# Mutations in a nanobody designed against a carrier domain-containing protein

The target was a carrier domain-containing protein from unclassified Acidobacteriota.

Target sequence: MSSTKSKKDELTDQTMMATVIDLVAKAAGDKPARIGPETMLFSSLETFDSFAMLELVLRLESTFALSIPDEDLDRDIFRSPQTIVTYLCWRLRIAPPEKPV

Starting nanobody (VHH), numbered sequentially rather than by an antibody scheme: QVQLQESGGGLVQAGGSLRLSCAASGYTGIFYGMGWYRQAPGKEREFVAAIFSNGRTDYADSVKGRFTISRDNAKNTVYLQMNSLKPEDTAVYYCAALSRGGSVETYWGQGTQVTVSS

In silico complex, binder last:
Amino acid sequence: MSSTKSKKDELTDQTMMATVIDLVAKAAGDKPARIGPETMLFSSLETFDSFAMLELVLRLESTFALSIPDEDLDRDIFRSPQTIVTYLCWRLRIAPPEKPV
Amino acid sequence: QVQLQESGGGLVQAGGSLRLSCAASGYTGIFYGMGWYRQAPGKEREFVAAIFSNGRTDYADSVKGRFTISRDNAKNTVYLQMNSLKPEDTAVYYCAALSRGGSVETYWGQGTQVTVSS
């Protein structure tokens, strides 16, 4: 299968999504292979709770060099790796990724 | 050296109440989050409740309406008020605290036993 993605889309897909999934796995104490872009974190990962979300926030702040304000600590923003990537793109002024395939 | 010490556990009859406390020493800031986990014999450790630095709280479904988490930032202490206790709440309860700042670290207490007799 050949890719037709732009250079910007390629950077978003390979650097940000993969990184977010790895950080989710670390925060939940789970394997990255069990986590996809659409994985519903609070319902599908038994080990992903509110405390894990807080740990993930701190890891995201460190990794992406940003400050996540307390009002953004929202289960809708942290619903899945995809929603987290969308939020990060908005905060880092990167075009949002296209809908997952 | 950051240390968390739980207290307030014990034996109580079903329907009764207990209040757990967890005091942190060796840390001068406000923890980003504090919370409670529990582990019953033969089971995995499970989330009970968390309280954020901004005062927001969250609870496991199994304890909603019965348990209340609170914190006293001046004392670096988190509390768990446990009401309407059931035998299924029997477990070792662990305090957890998440630091913010230069290093991101989770600190754990040693645990306190809660036993609910029927």

Every structure and binding effect described here was predicted by computation rather than measured.

## Y32H

When Y32H was made, the binder was predicted to bind far worse than the starting design, which remained the incumbent, or best design so far. Binder Y32, in CDR1, had rested against target L54, V57 and L58. Histidine is smaller and more polar and probably covered this hydrophobic patch less well, although the variant could not be placed reliably on the target.

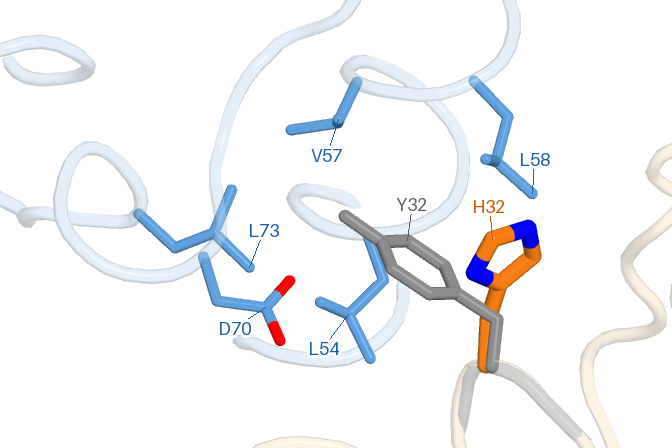
Y32H laid onto the incumbent's pose, with the old side chain in gray, the new one in orange and target residues, including L54, V57 and L58, in blue. Dashes in these pictures mark polar contacts in a single prediction; the text follows the consensus of the predictions, so the two can differ.

## G33L/V104I

The G33L/V104I change seemed to hurt predicted binding severely. In the incumbent, CDR1 residue G33 had grazed target F51 and L54, while CDR3 residue V104 lay against target L58. No dependable complex emerged. Leucine adds much more bulk to glycine than isoleucine does to valine, so crowding at position 33 was plausible, but the mutations were not separated.

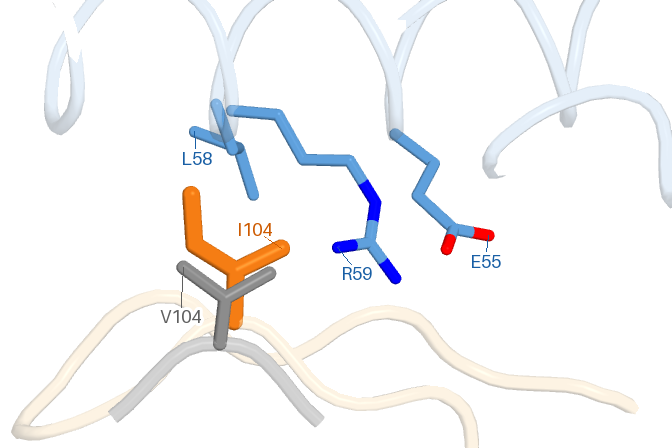
V104I laid onto the incumbent's pose beside target E55, L58 and R59.

## A97P

The A97P mutation greatly hurt computed binding and left the binding mode uncertain. Binder A97, at the base of CDR3, had only brushed target F51, too little to explain the loss. Proline restricts the backbone and removes its amide hydrogen, so it may have displaced the flanking A96 and L98, both of which pressed against target F51.

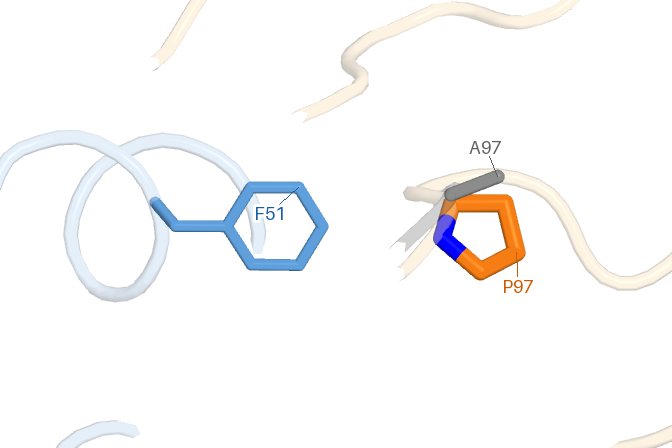
A97P superimposed on the incumbent's pose near target F51.

## N54Q/R56S

The next variant, N54Q/R56S, was modelled as a looser binder than the incumbent. In CDR2, N54 had contacted target D70, while R56 lay against target L73 and hydrogen-bonded to its backbone. Serine probably could not reach as far as arginine, but without a trustworthy structure its effect could not be distinguished from that of the longer glutamine.

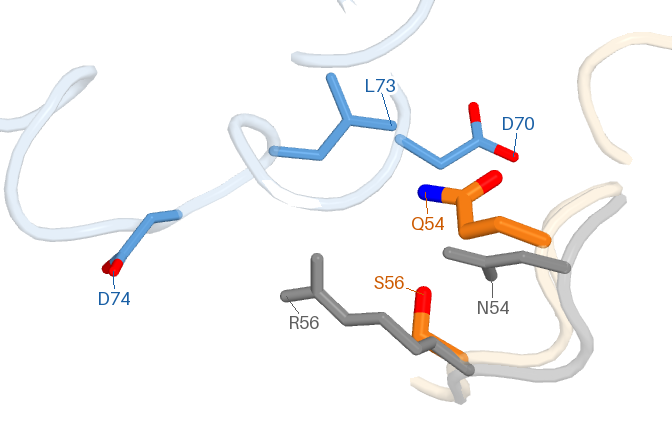
N54Q/R56S laid onto the incumbent's pose, with target D70, L73 and D74.

## N54A/R56E

With N54A/R56E in place, the binder appeared roughly to match the incumbent in predicted binding, and the incumbent was kept. The variant sat differently on the target. In place of the contacts with target D70 and L73, binder A54 lightly touched target E71, and binder E56 formed a salt bridge with target R91. The tie therefore did not show that the original interface tolerated the charge reversal.

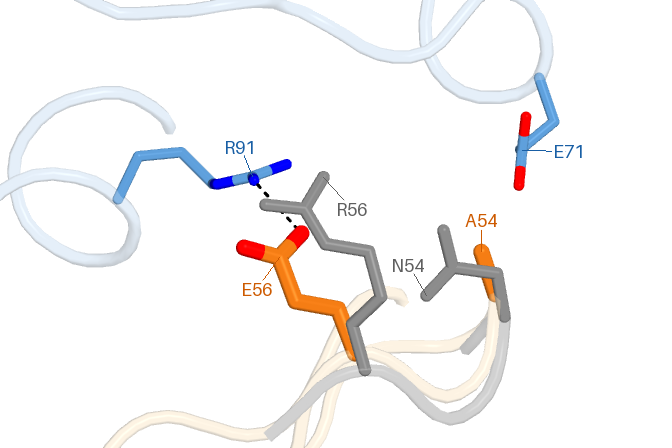
N54A/R56E near target E71 and R91, with the incumbent laid onto the new pose.

## N54S/R56W

All told, the N54S/R56W variant was predicted to bind much more weakly than the incumbent. It had no well-defined position from which to judge what replaced the CDR2 contacts with target D70 and L73. Rigid tryptophan may have been a poor substitute for arginine's flexible hydrogen-bonding side chain, and the shorter serine may also have contributed.

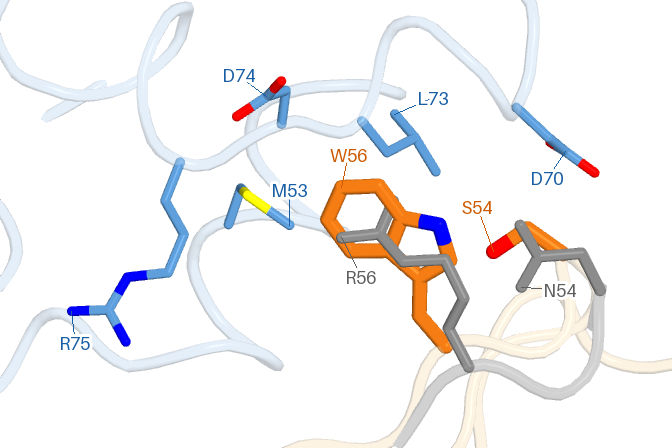
N54S/R56W superimposed on the incumbent's pose among target M53, D70, L73, D74 and R75.

## Y32Q/S103I

Once Y32Q/S103I was introduced, the binder was expected to bind far worse, and its placement became unreliable. Glutamine removed the binder ring that had covered target L54, V57 and L58. Binder S103, in CDR3, had made no lasting target contact, so position 32 was the likelier cause, though this pair alone could not establish that.

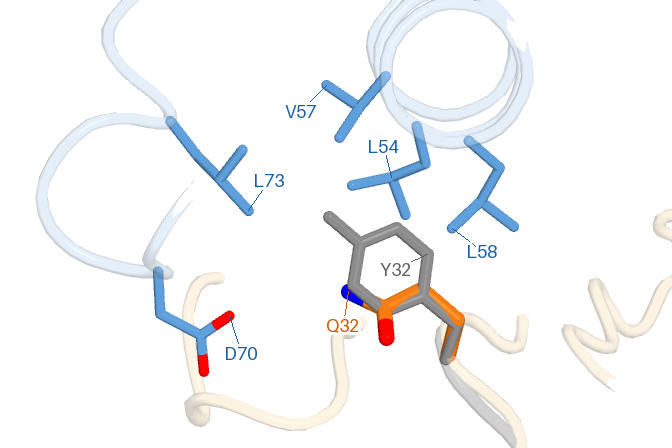
Y32Q from the double variant, laid onto the incumbent's pose near target L54, V57 and L58.

## F52Y/R56Y

The F52Y/R56Y change seemed to hurt modelled binding. Binder F52, in CDR2, had nestled among target S50, M53, L54 and L73, and binder R56 had bonded to the backbone of that same L73. A new hydroxyl in mostly nonpolar surroundings, or the loss of arginine's bond, could have been responsible. The predicted complex was too uncertain to decide.

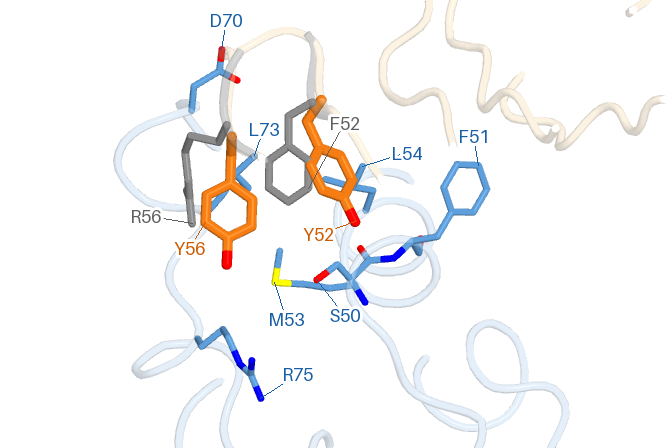
F52Y/R56Y laid onto the incumbent's pose, with target residues including S50, M53, L54 and L73.

## Y32N

The Y32N mutation badly hurt predicted binding, and no credible arrangement was found. A short polar amide presumably could not replace the surface that the binder's tyrosine had offered to target L54, V57 and L58, at least with the rest of CDR1 unchanged.

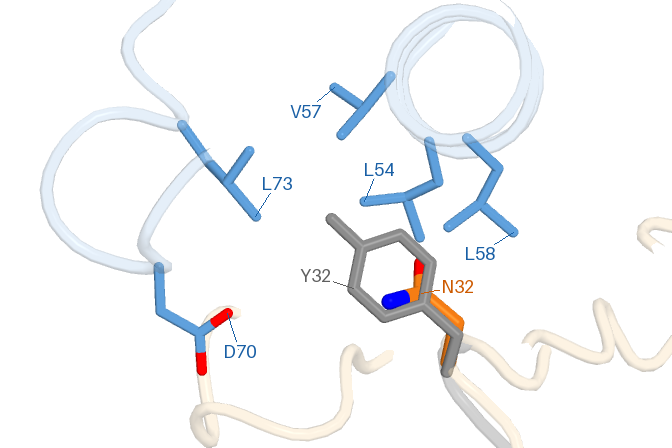
Y32N superimposed on the incumbent's pose beside target L54, V57 and L58.

## R56G

R56G was evaluated next and was computed to be a far looser binder than the incumbent, with no settled position on the target. Glycine removed the side chain that had lain along target L73 and also allowed CDR2 more flexibility. Either effect could have mattered in this background.

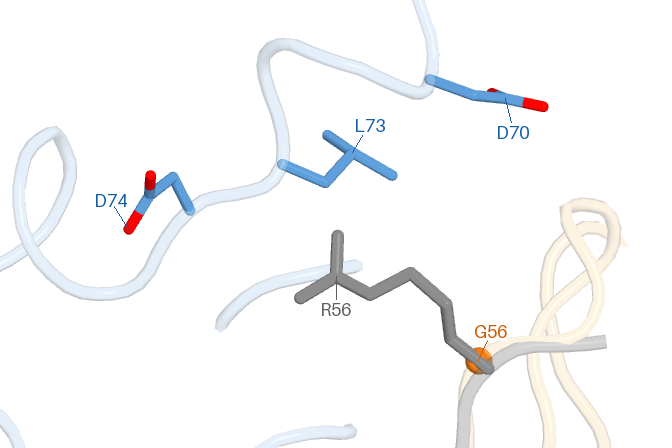
R56G laid onto the incumbent's pose near target D70, L73 and D74.

## T28S/Y32D

With T28S/Y32D in place, the binder appeared to underperform the incumbent in the predictions. Binder T28, in CDR1, had lacked any persistent target contact, whereas aspartate at position 32 put a charge where tyrosine had met target L54, V57 and L58. That mismatch was a plausible cause, but the uncertain structure did not explain why the loss was milder than with Y32N.

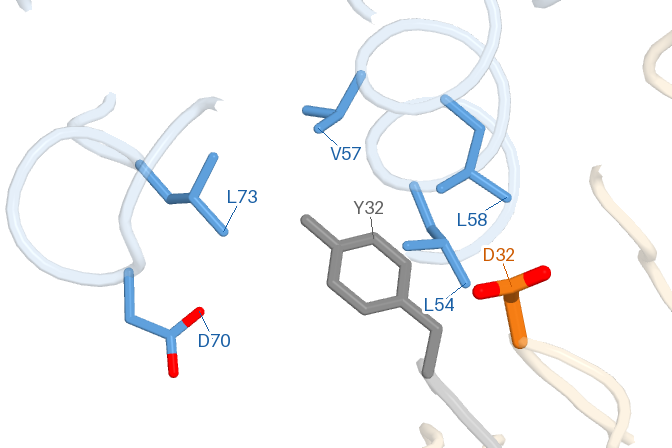
Y32D shown with target L54, V57, L58, D70 and L73.

## Y32Q

Overall, the Y32Q variant was predicted to bind much more weakly, and it could not be positioned with confidence. Exchanging the ring that met target L54, V57 and L58 for a flexible amide was thus sufficient for a large loss without S103I.

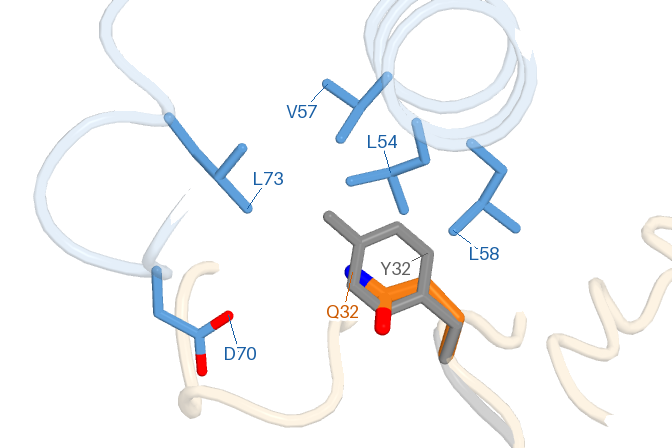
Y32Q alone, laid onto the incumbent's pose beside target L54, V57 and L58.

## Y32G/G33N/G35A

When Y32G/G33N/G35A was made, the binder was predicted to bind better, and it became the incumbent. Binder G32 gave up tyrosine's hydrophobic contacts, but the other mutated CDR1 positions, whose glycines had only skimmed the target, now engaged it. N33 rested against target L54, and A35 against target F51. Binder A50 and F52 also gained contact with target F51.

Meanwhile, binder N54 left target D70, binder R56 lost its hydrogen bond to target L73, and binder D58 lost a salt bridge with target R75. Closer packing around target F51 apparently outweighed these losses. Removing the tyrosine may have let its neighbours approach, but no single mutation could be credited.

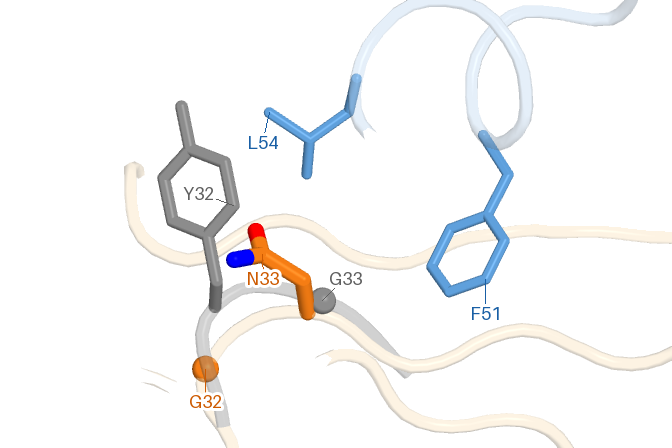
Y32G/G33N near target F51 and L54, with the previous incumbent laid onto the new pose.

## N33T/F52N

The N33T/F52N change seemed to hurt predicted binding relative to the new incumbent. Binder N33 had contacted target L54, and binder F52 had covered target S50, F51 and L54. The variant adopted another pose, with its T33 against target W90 and its N52 just reaching target E71. Losing the aromatic ring may have weakened the original site, although the branched threonine could have shared the blame.

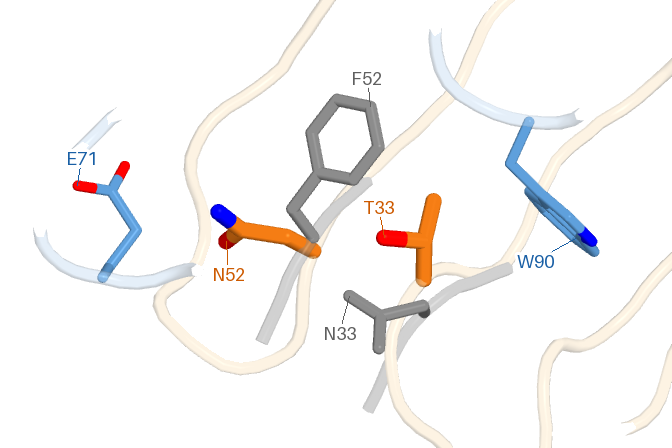
N33T/F52N near target E71 and W90, with the incumbent laid onto the new pose.

## D58A/A96P/S99L

The D58A/A96P/S99L change sharply hurt computed binding and yielded no reliable complex. Alanine could not keep the side-chain hydrogen bond from binder D58, in CDR2, to target S50. In CDR3, proline risked distorting the backbone where A96 had met target F51, and leucine added bulk where S99 had grazed target L58. Their separate contributions were unresolved.

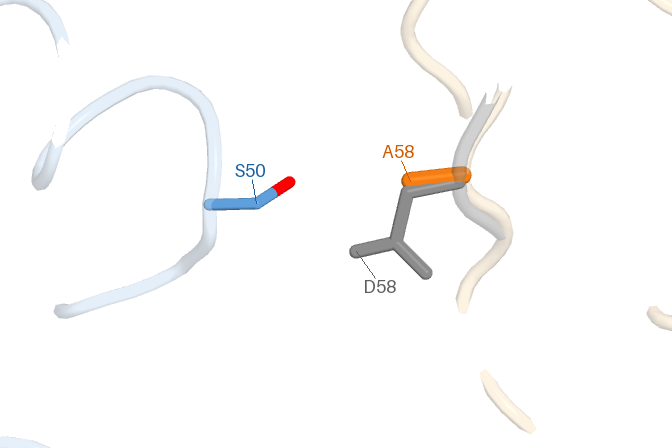
D58A laid onto the incumbent's pose beside target S50.

## G32E/M34Y

The next variant, G32E/M34Y, was modelled as a tighter binder than the incumbent and replaced it. Binder position 32 made no sustained target contact as either glycine or glutamate, and position 34, also in CDR1, only brushed target F51 as either methionine or tyrosine. The contacts did not explain the gain, though an indirect effect on loop shape was possible.

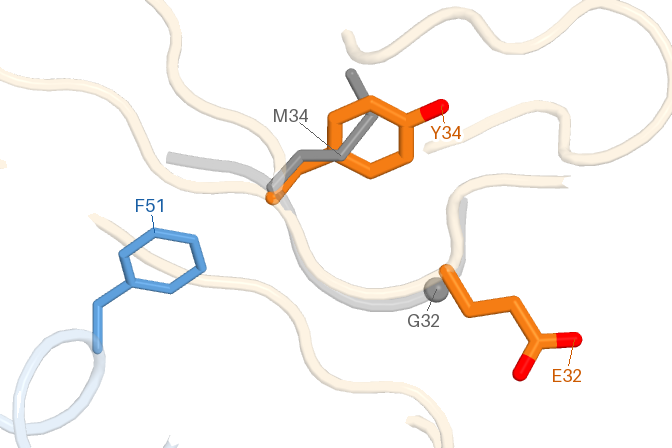
G32E/M34Y shown with target F51.

## N33A

With N33A in place, the binder appeared to outbind the incumbent in the predictions, and the mutation was carried forward. Binder N33 had leaned on target L54, whereas A33 sat against target F51. Binder E32 gained contact with target L58, and binder T106 met target F51, as it had in the starting design, while binder A50 lost its packing against that ring. A methyl group probably suited this nonpolar surface better than an amide, which is costly to bury without hydrogen-bond partners.

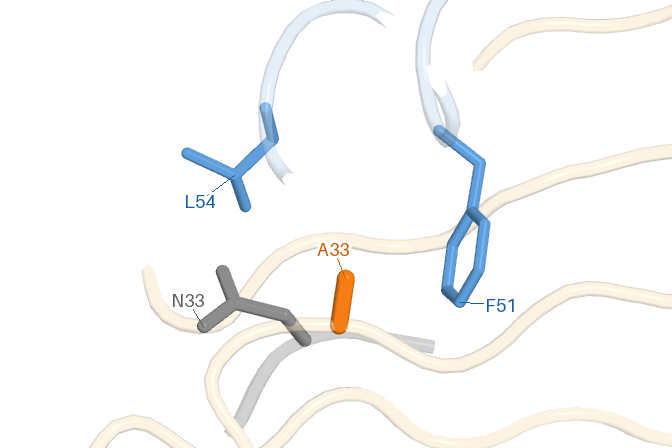
N33A shown with target F51 and L54.

## D58S/A97T/L98Y

All told, the D58S/A97T/L98Y variant was expected to bind far more weakly than the incumbent. Binder L98, in CDR3, had spanned target F51, L54, E55 and L58, with binder A97 grazing target F51 and binder D58 bonded to target S50. In the variant's altered pose, its Y98 lay against target T86 and W90, its T97 brushed that tryptophan, and its S58 hydrogen-bonded to target R93. Tyrosine may have fitted poorly in leucine's place, but none of the mutations was tested alone.

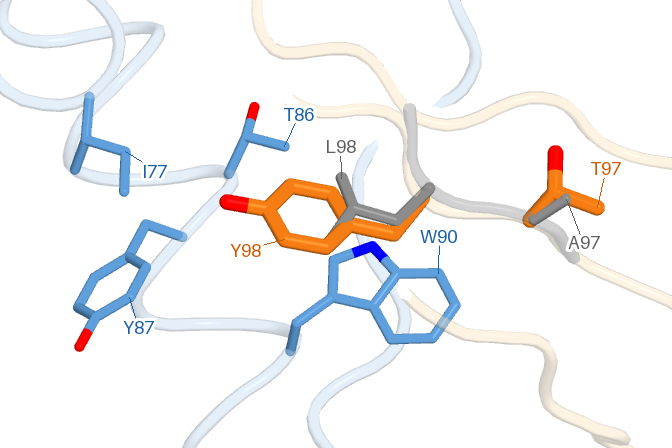
A97T/L98Y near target I77, T86, Y87 and W90, with the incumbent laid onto the new pose.

## D58W/L98W

Once D58W/L98W was introduced, the binder was predicted to bind far worse, with no convincing placement, and the incumbent stood. One tryptophan replaced the carboxylate bonded to target S50, and the other replaced the leucine fitted among target F51, L54, E55 and L58. Either large ring could have overfilled its site.

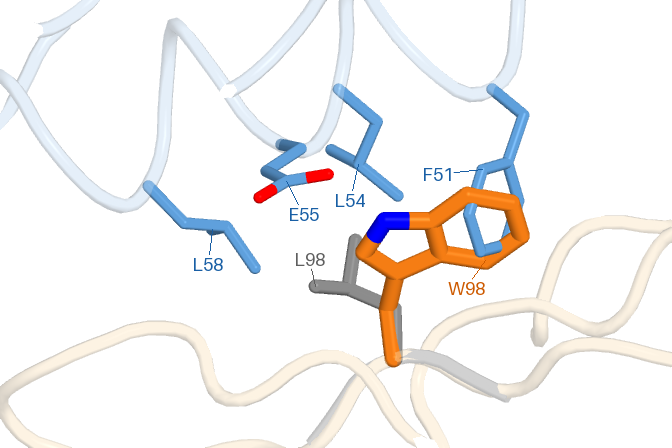
L98W superimposed on the incumbent's pose among target F51, L54, E55 and L58.

## Final design: Y32E/G33A/M34Y/G35A

The best design arose from Y32G/G33N/G35A, followed by G32E/M34Y and N33A. It differed from the start only in CDR1 and was predicted to bind far better, with moderate confidence in the modelled interface.

Final sequence: QVQLQESGGGLVQAGGSLRLSCAASGYTGIFEAYAWYRQAPGKEREFVAAIFSNGRTDYADSVKGRFTISRDNAKNTVYLQMNSLKPEDTAVYYCAALSRGGSVETYWGQGTQVTVSS

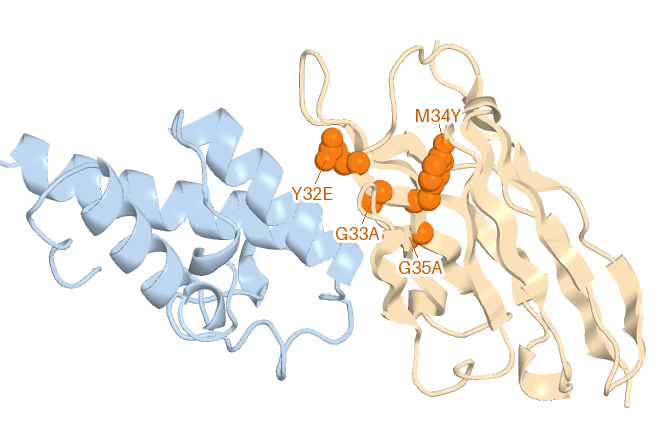
The final complex, with the target in pale blue, the binder in pale orange and the Y32E/G33A/M34Y/G35A side chains as orange spheres.

## What the predictions favored

The predictions favored close nonpolar packing against the helical face bearing target F51, L54 and L58. Target F51 was surrounded by small binder side chains (A33, A35, A96 and T106), together with aromatic Y37 and F52 and aliphatic L98. Binder F52 and L98 also covered target L54, while binder E32, L98, R100 and V104 met target L58.

Polar partners bordered this core. In the binder's framework, Y37 hydrogen-bonded to target D49, against which F47 also rested. Binder D58 hydrogen-bonded to target S50 and binder T106 to target E55. Binder V104 made a backbone hydrogen bond with target R59, and binder R100 formed a salt bridge with target E61. Binder Y37, F47, R100 and T106 were never mutated, so their importance was inferred from contacts alone.

The clearest preference in the final interface was for alanine over asparagine at binder position 33. Combined mutations also argued for keeping phenylalanine at 52, aspartate at 58 and leucine at 98. Binder Y32 and R56 mattered in the starting design, but the tyrosine and the arginine's hydrogen bond became dispensable when CDR1 was remodelled as a group. The predictions disfavored variants with proline at binder positions 96 or 97, bulkier residues such as leucine at 33 or aromatics at 98, or a polar replacement for Y32 without accompanying changes at positions 33 and 35.